# Reading a nanobody interface on alpha-ribazole phosphatase

The target is alpha-ribazole phosphatase, a bacterial enzyme of vitamin B12 biosynthesis.

Target sequence: MTRVFLIRHGETTDEETGRVFKGVTDIPLSEKGLTRMKKAGEYLSSAKLDAVYTSALSRCITSGTFIASHHGLDVNVEPQLNEVHFGAWEGQTFEEIKRYYPDELKAWLADLENESPPNGEVLVDAQKRVVGAFEGIVDRHNGENCAIVAHAGTLRLILCHLLELRLSNMFRIGQSYGCINIVDFHKDLNPVISLINFSMYL

The starting binder is a 117-residue nanobody: QLQLVESGGGLVQAGGSLRLSCTASGSTYLMGWFRQGPGKEREFVAYILISFGVTYYADSVKGRFTISRDNAKNTLYLQMNSLKSEDTAVYYCAATYYSSGKYKQVWGKGTRVTVSS

Co-folded model of the target and the binder:
């Protein structure tokens, strides 16, 4: 059996002035986010971890460092786990996007699978790269346990894949800052999601 | 392999100050300080995310300790003011650096700080 912990990075500095779409823009963890990831690392210290993977963005790498340090592990950087590229919407709040891109937002919400933010990534393409990276990690860690530290969009794409959920429904899955999801794989490769969006690990 | 060299530890009276230094042999992503008191586990003190200059502090040291870095010298500093007896520990410099597709962690040998009452 292979157990994978899917973890969202902690709070980021934009939360102090207004939450923005971050995408591939490298917005670092806030002090609140670091505190949360220290607690996540302490919670996971009793688990057996054989590897830690992150996206290439600093918020994930920093989060992953505080998990890996409890296990004496390096942090493996996997750029294919980067957040969905939100293009022109990066650095803007949802209210700003509604104000400045009303037609594009309406089109995107009507067809998440085939529309994209201006100069952004289509979610079907993002899912292909993210799932490809995820499956590669699972294959490399047969019989082992690993942690993957990524983003709300990235983790929703993985969970949609595992649940065979249409991407139009991806926002039905909550992914709080620092949340932990658990996926268990057996030899027959029928994964079991045993935990979603857990954040009560104080 | 990245090397860290600490200095600046010593004996100081309560209420006093010390400045710790740590020089890295190459580029780093994160640098910081941990400490280990007698009979205790190693605990986080402060970190700096090098590219962004963002600093993080443990609650026990906020307002008393300041982390900073001289980028030209690859040197990390910890200014410790208003020292208390509970600050007595071996202070370790730590760094996270990128090598061969991984972020690796390295520790210095430590420098002892003793705060007398």
């Amino acid at each position: 059996m292979t157990r994978v912990f899917l973890i969202r990075h902690g709070e980021t500095t934009d939360e102090e002035t207004g939450r923005v779409f971050k995408g591939v823009t490298d917005i670092p963890l806030s002090e609140k986010g670091l505190t949360r990831m220290k607690k996540a690392g302490e919670y996971l210290s009793s688990a057996k971890l054989d590897a830690v993977y992150t996206s290439a963005l600093s918020r994930c790498i920093t989060s992953g460092t505080f998990i890996a340090s409890h296990h004496g592990l390096d942090v493996n950087v996997e750029p294919q786990l980067n957040e969905v590229h939100f293009g022109a919407w990066e650095g803007q709040t949802f209210e700003e996007i509604k104000r400045y891109y009303p037609d594009e937002l309406k089109a995107w919400l009507a067809d998440l699978e085939n529309e994209s933010p201006p100069n952004g990534e289509v979610l079907v393409d993002a899912q292909k790269r993210v799932v490809g990276a995820f499956e590669g990690i699972v294959d490399r860690h047969n019989g082992e346990n690993c942690a993957i530290v990524a983003h709300a969009g990235t983790l929703r794409l993985i969970l949609c894949h595992l649940l065979e959920l249409r991407l139009s429904n991806m926002f039905r899955i909550g992914q709080s800052y620092g949340c932990i999801n658990i996926v268990d794989f057996h030899k027959d490769l029928n994964p079991v999601i045993s935990l979603i969006n857990f954040s009560m690990y104080l | 392999q990245l090397q860290l060299v600490e200095s600046g530890g010593g004996l100081v009276q309560a209420g006093g100050s010390l400045r710790l230094s740590c020089t890295a042999s190459g580029s780093t992503y994160l640098m910081g300080w941990f400490r280990q008191g007698p009979g205790k586990e190693r605990e986080f003190v402060a970190y700096i995310l090098i590219s962004f200059g963002v600093t993080y502090y443990a609650d026990s040291v906020k307002g008393r300790f300041t982390i900073s870095r001289d980028n030209a010298k690859n040197t990390l500093y910890l200014q410790m003011n208003s020292l208390k007896s509970e600050d007595t520990a071996v202070y370790y410099c730590a760094a996270t650096y990128y090598s061969s597709g991984k972020y690796k962690q390295v520790w210095g040998k430590g420098t002892r700080v003793t705060v007398s009452s």

The site on the target spans helix residues (E31, L34, K38, S58, I61, T62, T65, F66, S69), a strand (V75 to V77) and loop residues (D26, P28 to S30, D74). Numbering is sequential along each chain and follows no antibody scheme.

All structures and outcomes here come from computing and comparing predicted complexes, and none is measured. Each design makes one substitution in the template, the best design so far.

## 1. V54F

Does V54F reduce the binder's affinity for the target?

Prediction: Yes, it reduces it. Binder V54 only grazes target L29, and with phenylalanine the binder cannot be placed reliably. The ring may be too bulky beside this loop.

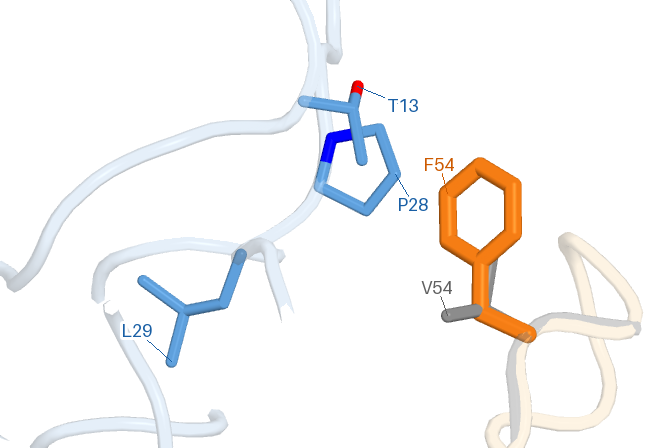
V54F laid onto the template's pose, with the old side chain gray, the new one orange and target T13, P28 and L29 blue. Only one of the repeated predictions is pictured each time, with dashes for its possible hydrogen bonds; only those that persist from model to model count as bonds in the text.

## 2. F52L

Would the F52L design outcompete the template for the target?

Prediction: No, plausibly it would lose. Binder F52 rests against target D26 and P28, whereas leucine leaves the binding mode uncertain. Aromatic rings stack well on proline, which leucine probably cannot match.

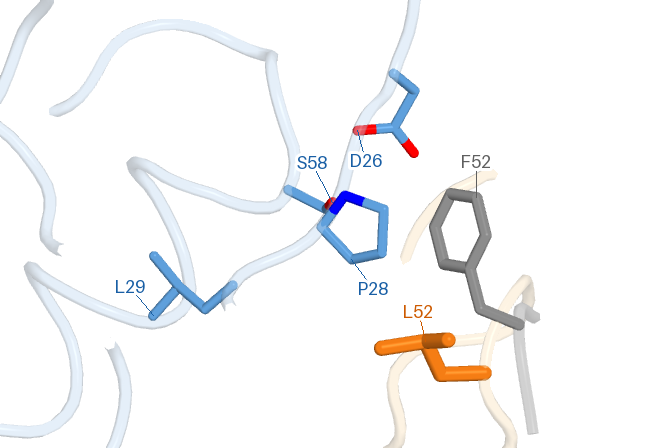
F52L with target D26, P28, L29 and S58.

## 3. Y29Q

Does the nanobody bind better with Y29Q?

Prediction: No, worse. Binder Y29 hydrogen-bonds to the backbone of target S58 and lies against S58 and I61. Glutamine yields no dependable pose, perhaps because it offers hydrogen bonds without a ring's broad surface.

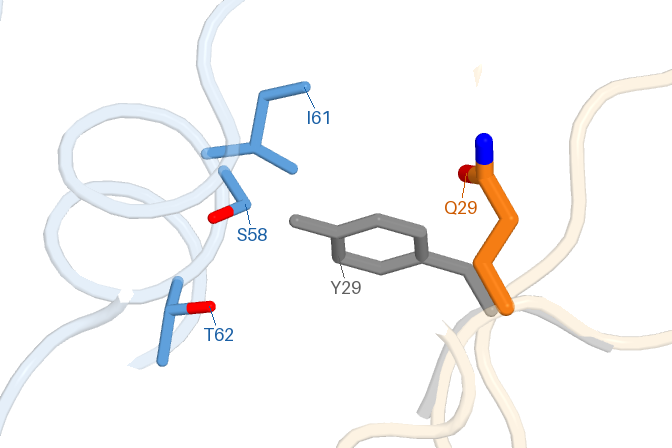
Y29Q laid onto the template's pose, with target S58, I61 and T62.

## 4. Y29T

Does Y29T reduce affinity?

Prediction: Yes, it does. The model no longer settles on an arrangement. Threonine has a hydroxyl too, but is probably too short to reach target S58 and I61 as tyrosine does.

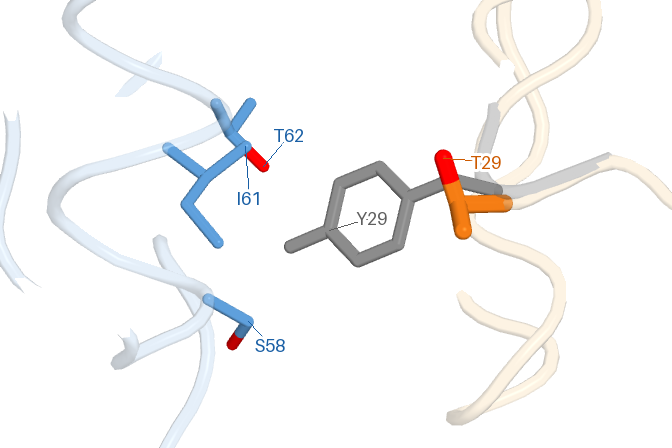
Y29T laid onto the template's pose, with target S58, I61 and T62.

## 5. Y98F

Would the Y98F design outcompete the template?

Prediction: Yes, plausibly it would. Neither tyrosine nor phenylalanine at binder position 98 touches the target consistently, so the contacts do not explain the gain. Y98F joins the template.

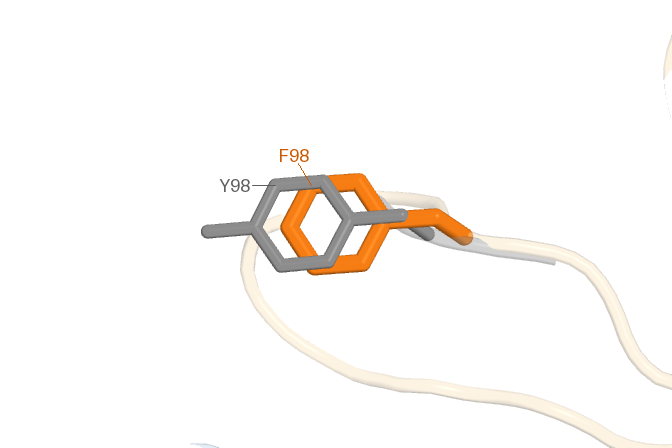
Y98F, with no target residue close enough to be drawn.

## 6. L30H

Does the nanobody bind better with L30H?

Prediction: No, far worse. Binder L30 lightly brushes target T62, T65 and F66, and histidine leaves the complex poorly defined. A rigid, polar ring may fit badly where leucine meets this helix.

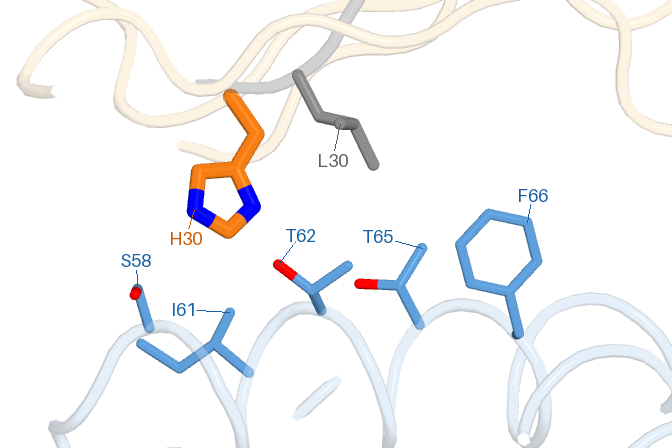
L30H with target S58, I61, T62, T65 and F66.

## 7. T96Q

Does T96Q reduce affinity?

Prediction: Yes, sharply. Binder T96 just reaches target T65, and the glutamine design finds no reliable placement. A light contact need not mean spare room: the longer side chain may crowd the helix.

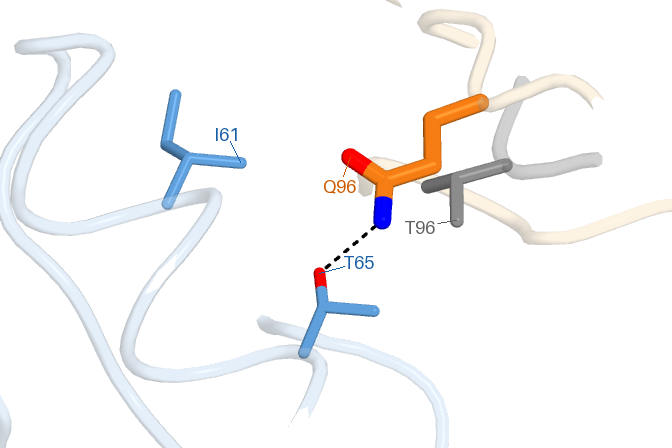
T96Q with target I61 and T65.

## 8. Y103W

Would the Y103W design outcompete the template?

Prediction: No, plausibly it would lose by a wide margin. Binder Y103 sits against target I61 and V77 and forms a backbone-to-backbone hydrogen bond with V75. With tryptophan the pose is uncertain, possibly because the larger ring pushes the paired backbones apart.

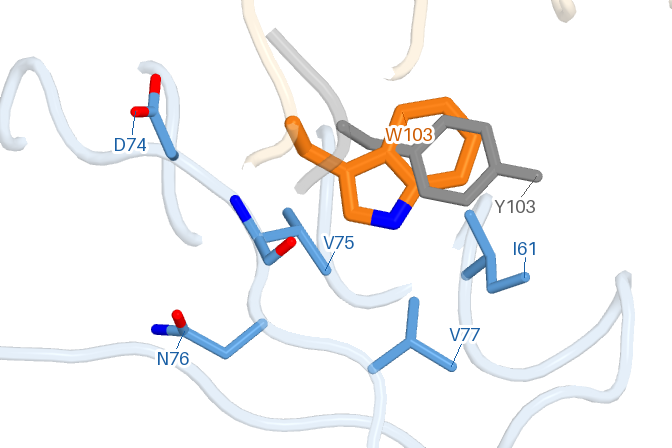
Y103W laid onto the template's pose, with target I61 and D74 to V77.

## 9. Q105L

Does the nanobody bind better with Q105L?

Prediction: No, much worse. Binder Q105 lies along target T65 and S69, while leucine gives no trustworthy complex. These hydroxyl-bearing neighbors probably suit an amide better than a branched hydrocarbon.

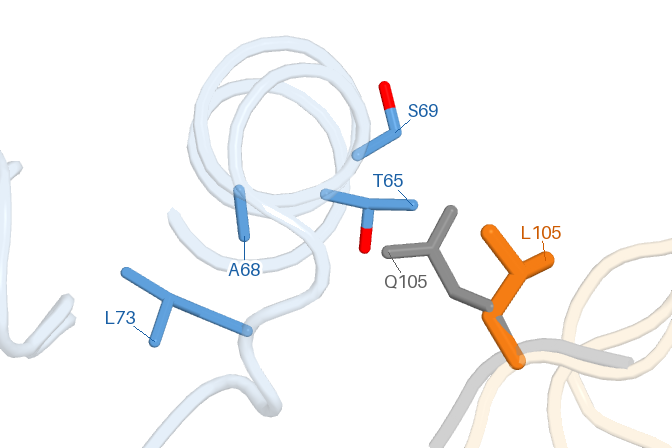
Q105L laid onto the template's pose, with target T65, A68, S69 and L73.

## 10. Y29T

Does Y29T reduce affinity now that the template carries Y98F?

Prediction: Yes, greatly. Here binder Y29 hydrogen-bonds to target T62 in addition to its contacts with S58 and I61. Threonine again leaves the placement unresolved, consistent with a need for a larger side chain.

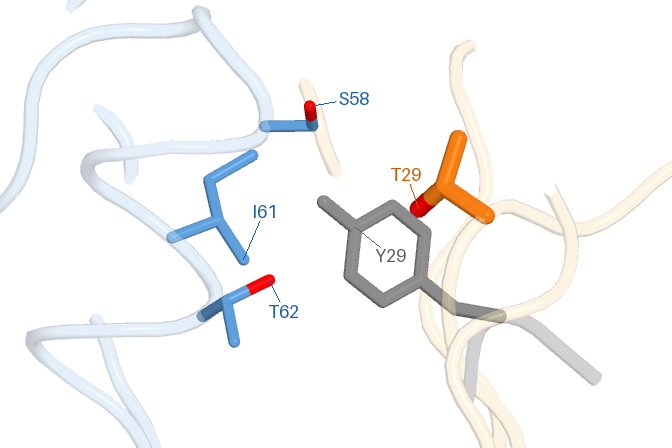
Y29T with target S58, I61 and T62.

## 11. Y56K

Would the Y56K design outcompete the template?

Prediction: No, plausibly it would lose badly. Binder Y56 hydrogen-bonds to the backbone of target L29 and nestles against L29, S30, E31 and L34. Lysine could in principle pair with E31, yet no convincing pose emerges. Charge seems a poor substitute for the ring and its hydroxyl.

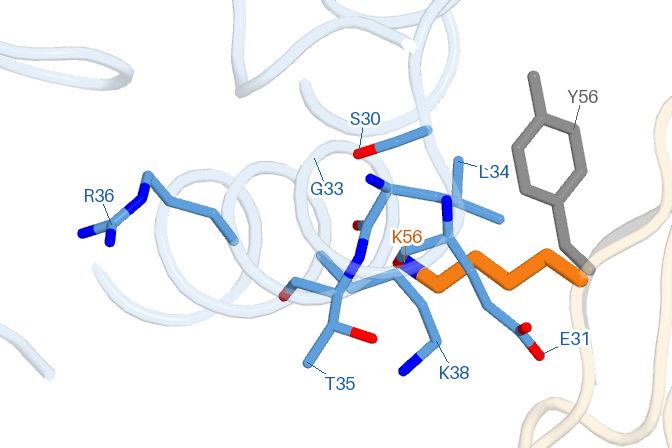
Y56K laid onto the template's pose, with target residues including S30, E31, L34 and K38.

## 12. G101Y

Does the nanobody bind better with G101Y?

Prediction: Yes, better. Tyrosine, like glycine before it, only skims target V77. The new packing appears elsewhere: binder L30 against target T62 and T65, and binder F44 against target F66. Replacing a flexible glycine may steady the loop and adjust how the nanobody sits. The template now carries Y98F/G101Y.

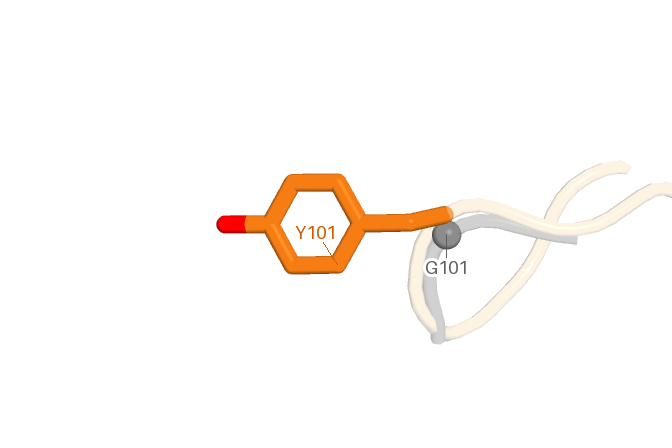
G101Y, with no target residue close enough to be drawn.

## 13. Y56G

Does Y56G reduce affinity?

Prediction: Yes, severely. Glycine removes the side chain that bonds to target L29 and covers S30, E31 and L34, and the binding mode becomes unclear. Together with Y56K, this suggests that the tyrosine is an anchor.

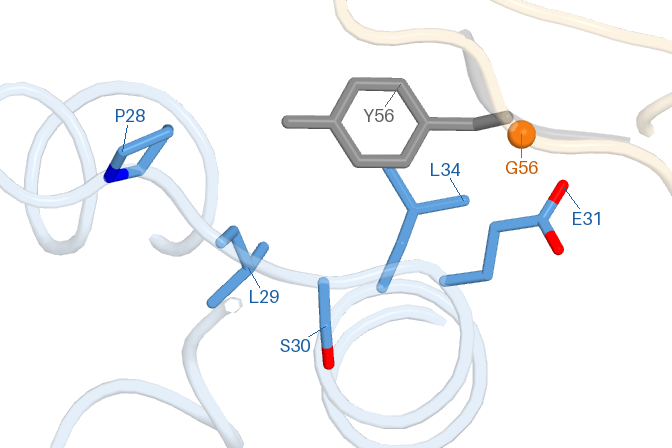
Y56G laid onto the template's pose, with target P28 to E31 and L34.

## 14. Q105A

Would the Q105A design outcompete the template?

Prediction: No, plausibly it would fall far behind. In this template, binder Q105 touches target T65 and S69 and also hydrogen-bonds to the backbone of L73. Alanine, like leucine, gives no secure placement, so the position probably needs both reach and polarity.

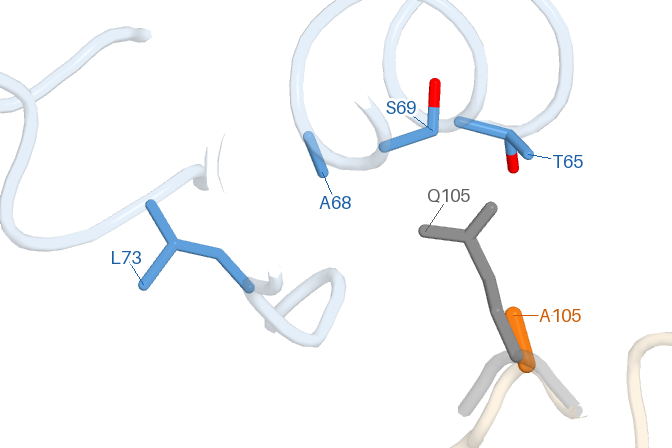
Q105A laid onto the template's pose, with target T65, A68, S69 and L73.

## 15. Y29Q

Does Y29Q improve binding in the Y98F/G101Y template?

Prediction: No, it makes it far worse. Binder Y29 engages target S58, I61 and T62, and glutamine once more leaves the complex in doubt. A flexible amide apparently cannot stand in for tyrosine in either background.

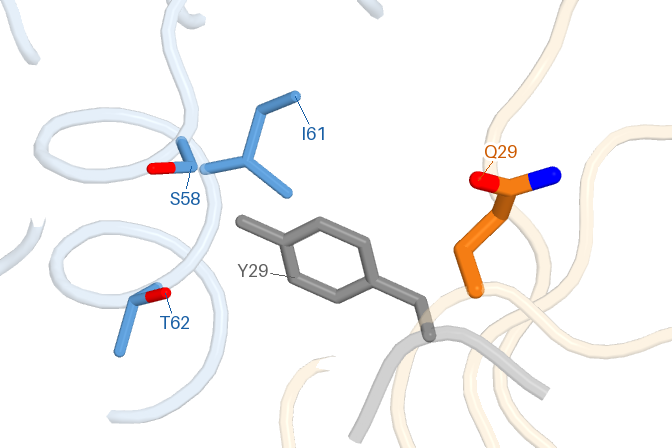
Y29Q with target S58, I61 and T62.

## 16. Y29F

Does Y29F reduce affinity?

Prediction: No, it raises it. Phenylalanine keeps the packing against target S58 and I61 but gives up the hydrogen bonds to S58 and T62. Binder K104 also loses a salt bridge with target D74. The ring therefore seems to be what matters, and the hydroxyl's bonds may not repay the cost of taking it out of water. Y29F joins the template.

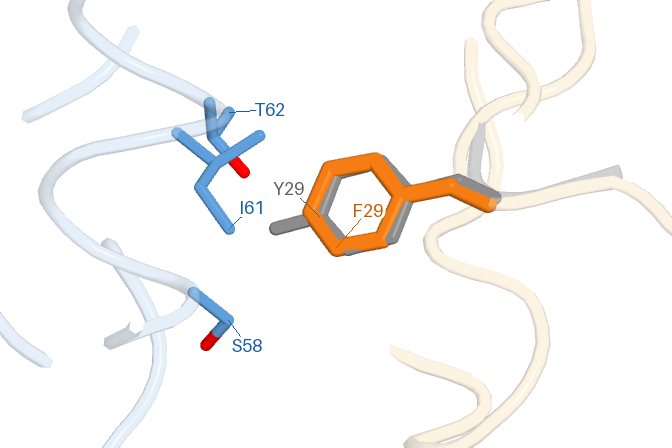
Y29F with target S58, I61 and T62.

## 17. F29S

Would the F29S design outcompete the template?

Prediction: No, plausibly it would lose heavily. Serine removes the ring lying against target S58 and I61, and the model cannot place the binder with confidence. As with threonine and glutamine, a polar group seems unable to replace aromatic packing.

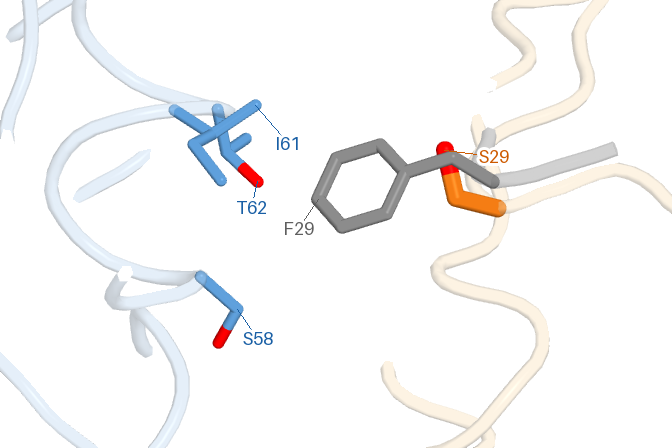
F29S with target S58, I61 and T62.

## What does this target want from a binder?

The best design carries Y29F/Y98F/G101Y and is predicted to bind far better than the starting nanobody.

Its sequence: QLQLVESGGGLVQAGGSLRLSCTASGSTFLMGWFRQGPGKEREFVAYILISFGVTYYADSVKGRFTISRDNAKNTLYLQMNSLKSEDTAVYYCAATYFSSYKYKQVWGKGTRVTVSS

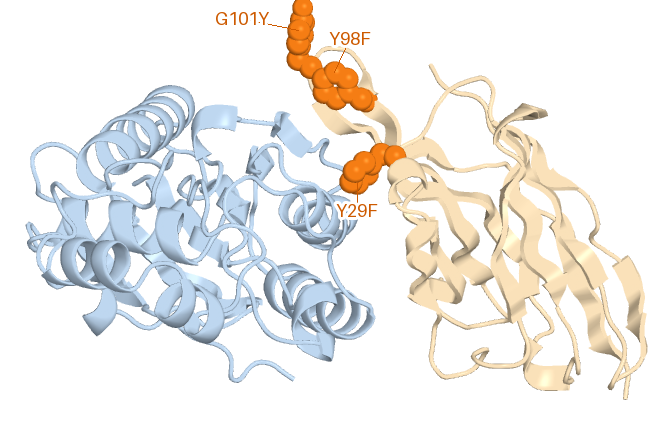
The whole final complex, with the target pale blue, the binder pale orange and the Y29F/Y98F/G101Y side chains as orange spheres.

The predictions favor aromatic side chains spread across the site. Binder position 29 does best with phenylalanine against target S58 and I61, and position 52 prefers phenylalanine to leucine over target D26 and P28. Tyrosine suits position 56, where it bonds to the target L29 backbone and covers S30, E31 and L34. It also suits position 103, which lies against target I61 and V77 while pairing backbones with V75.

Around these rings, the predictions favor keeping binder L30, V54 and T96 over the bulkier residues tried. They also favor glutamine at 105, although it is not among the final model's main contacts. In that model, binder F44 meets target L34 and K38, binder Y47 meets target F66, binder K62 and the Y57 backbone engage target E31, and binder K102 and K104 lie against target D74. No substitution tests these supporting contacts. F98 and Y101 are favored despite little or no direct contact, so positions beside the interface deserve attention too.

The predictions argue against trading the contacting rings for small, polar or aliphatic side chains, enlarging positions 54, 96 or 103, placing histidine at 30, or removing the amide at 105.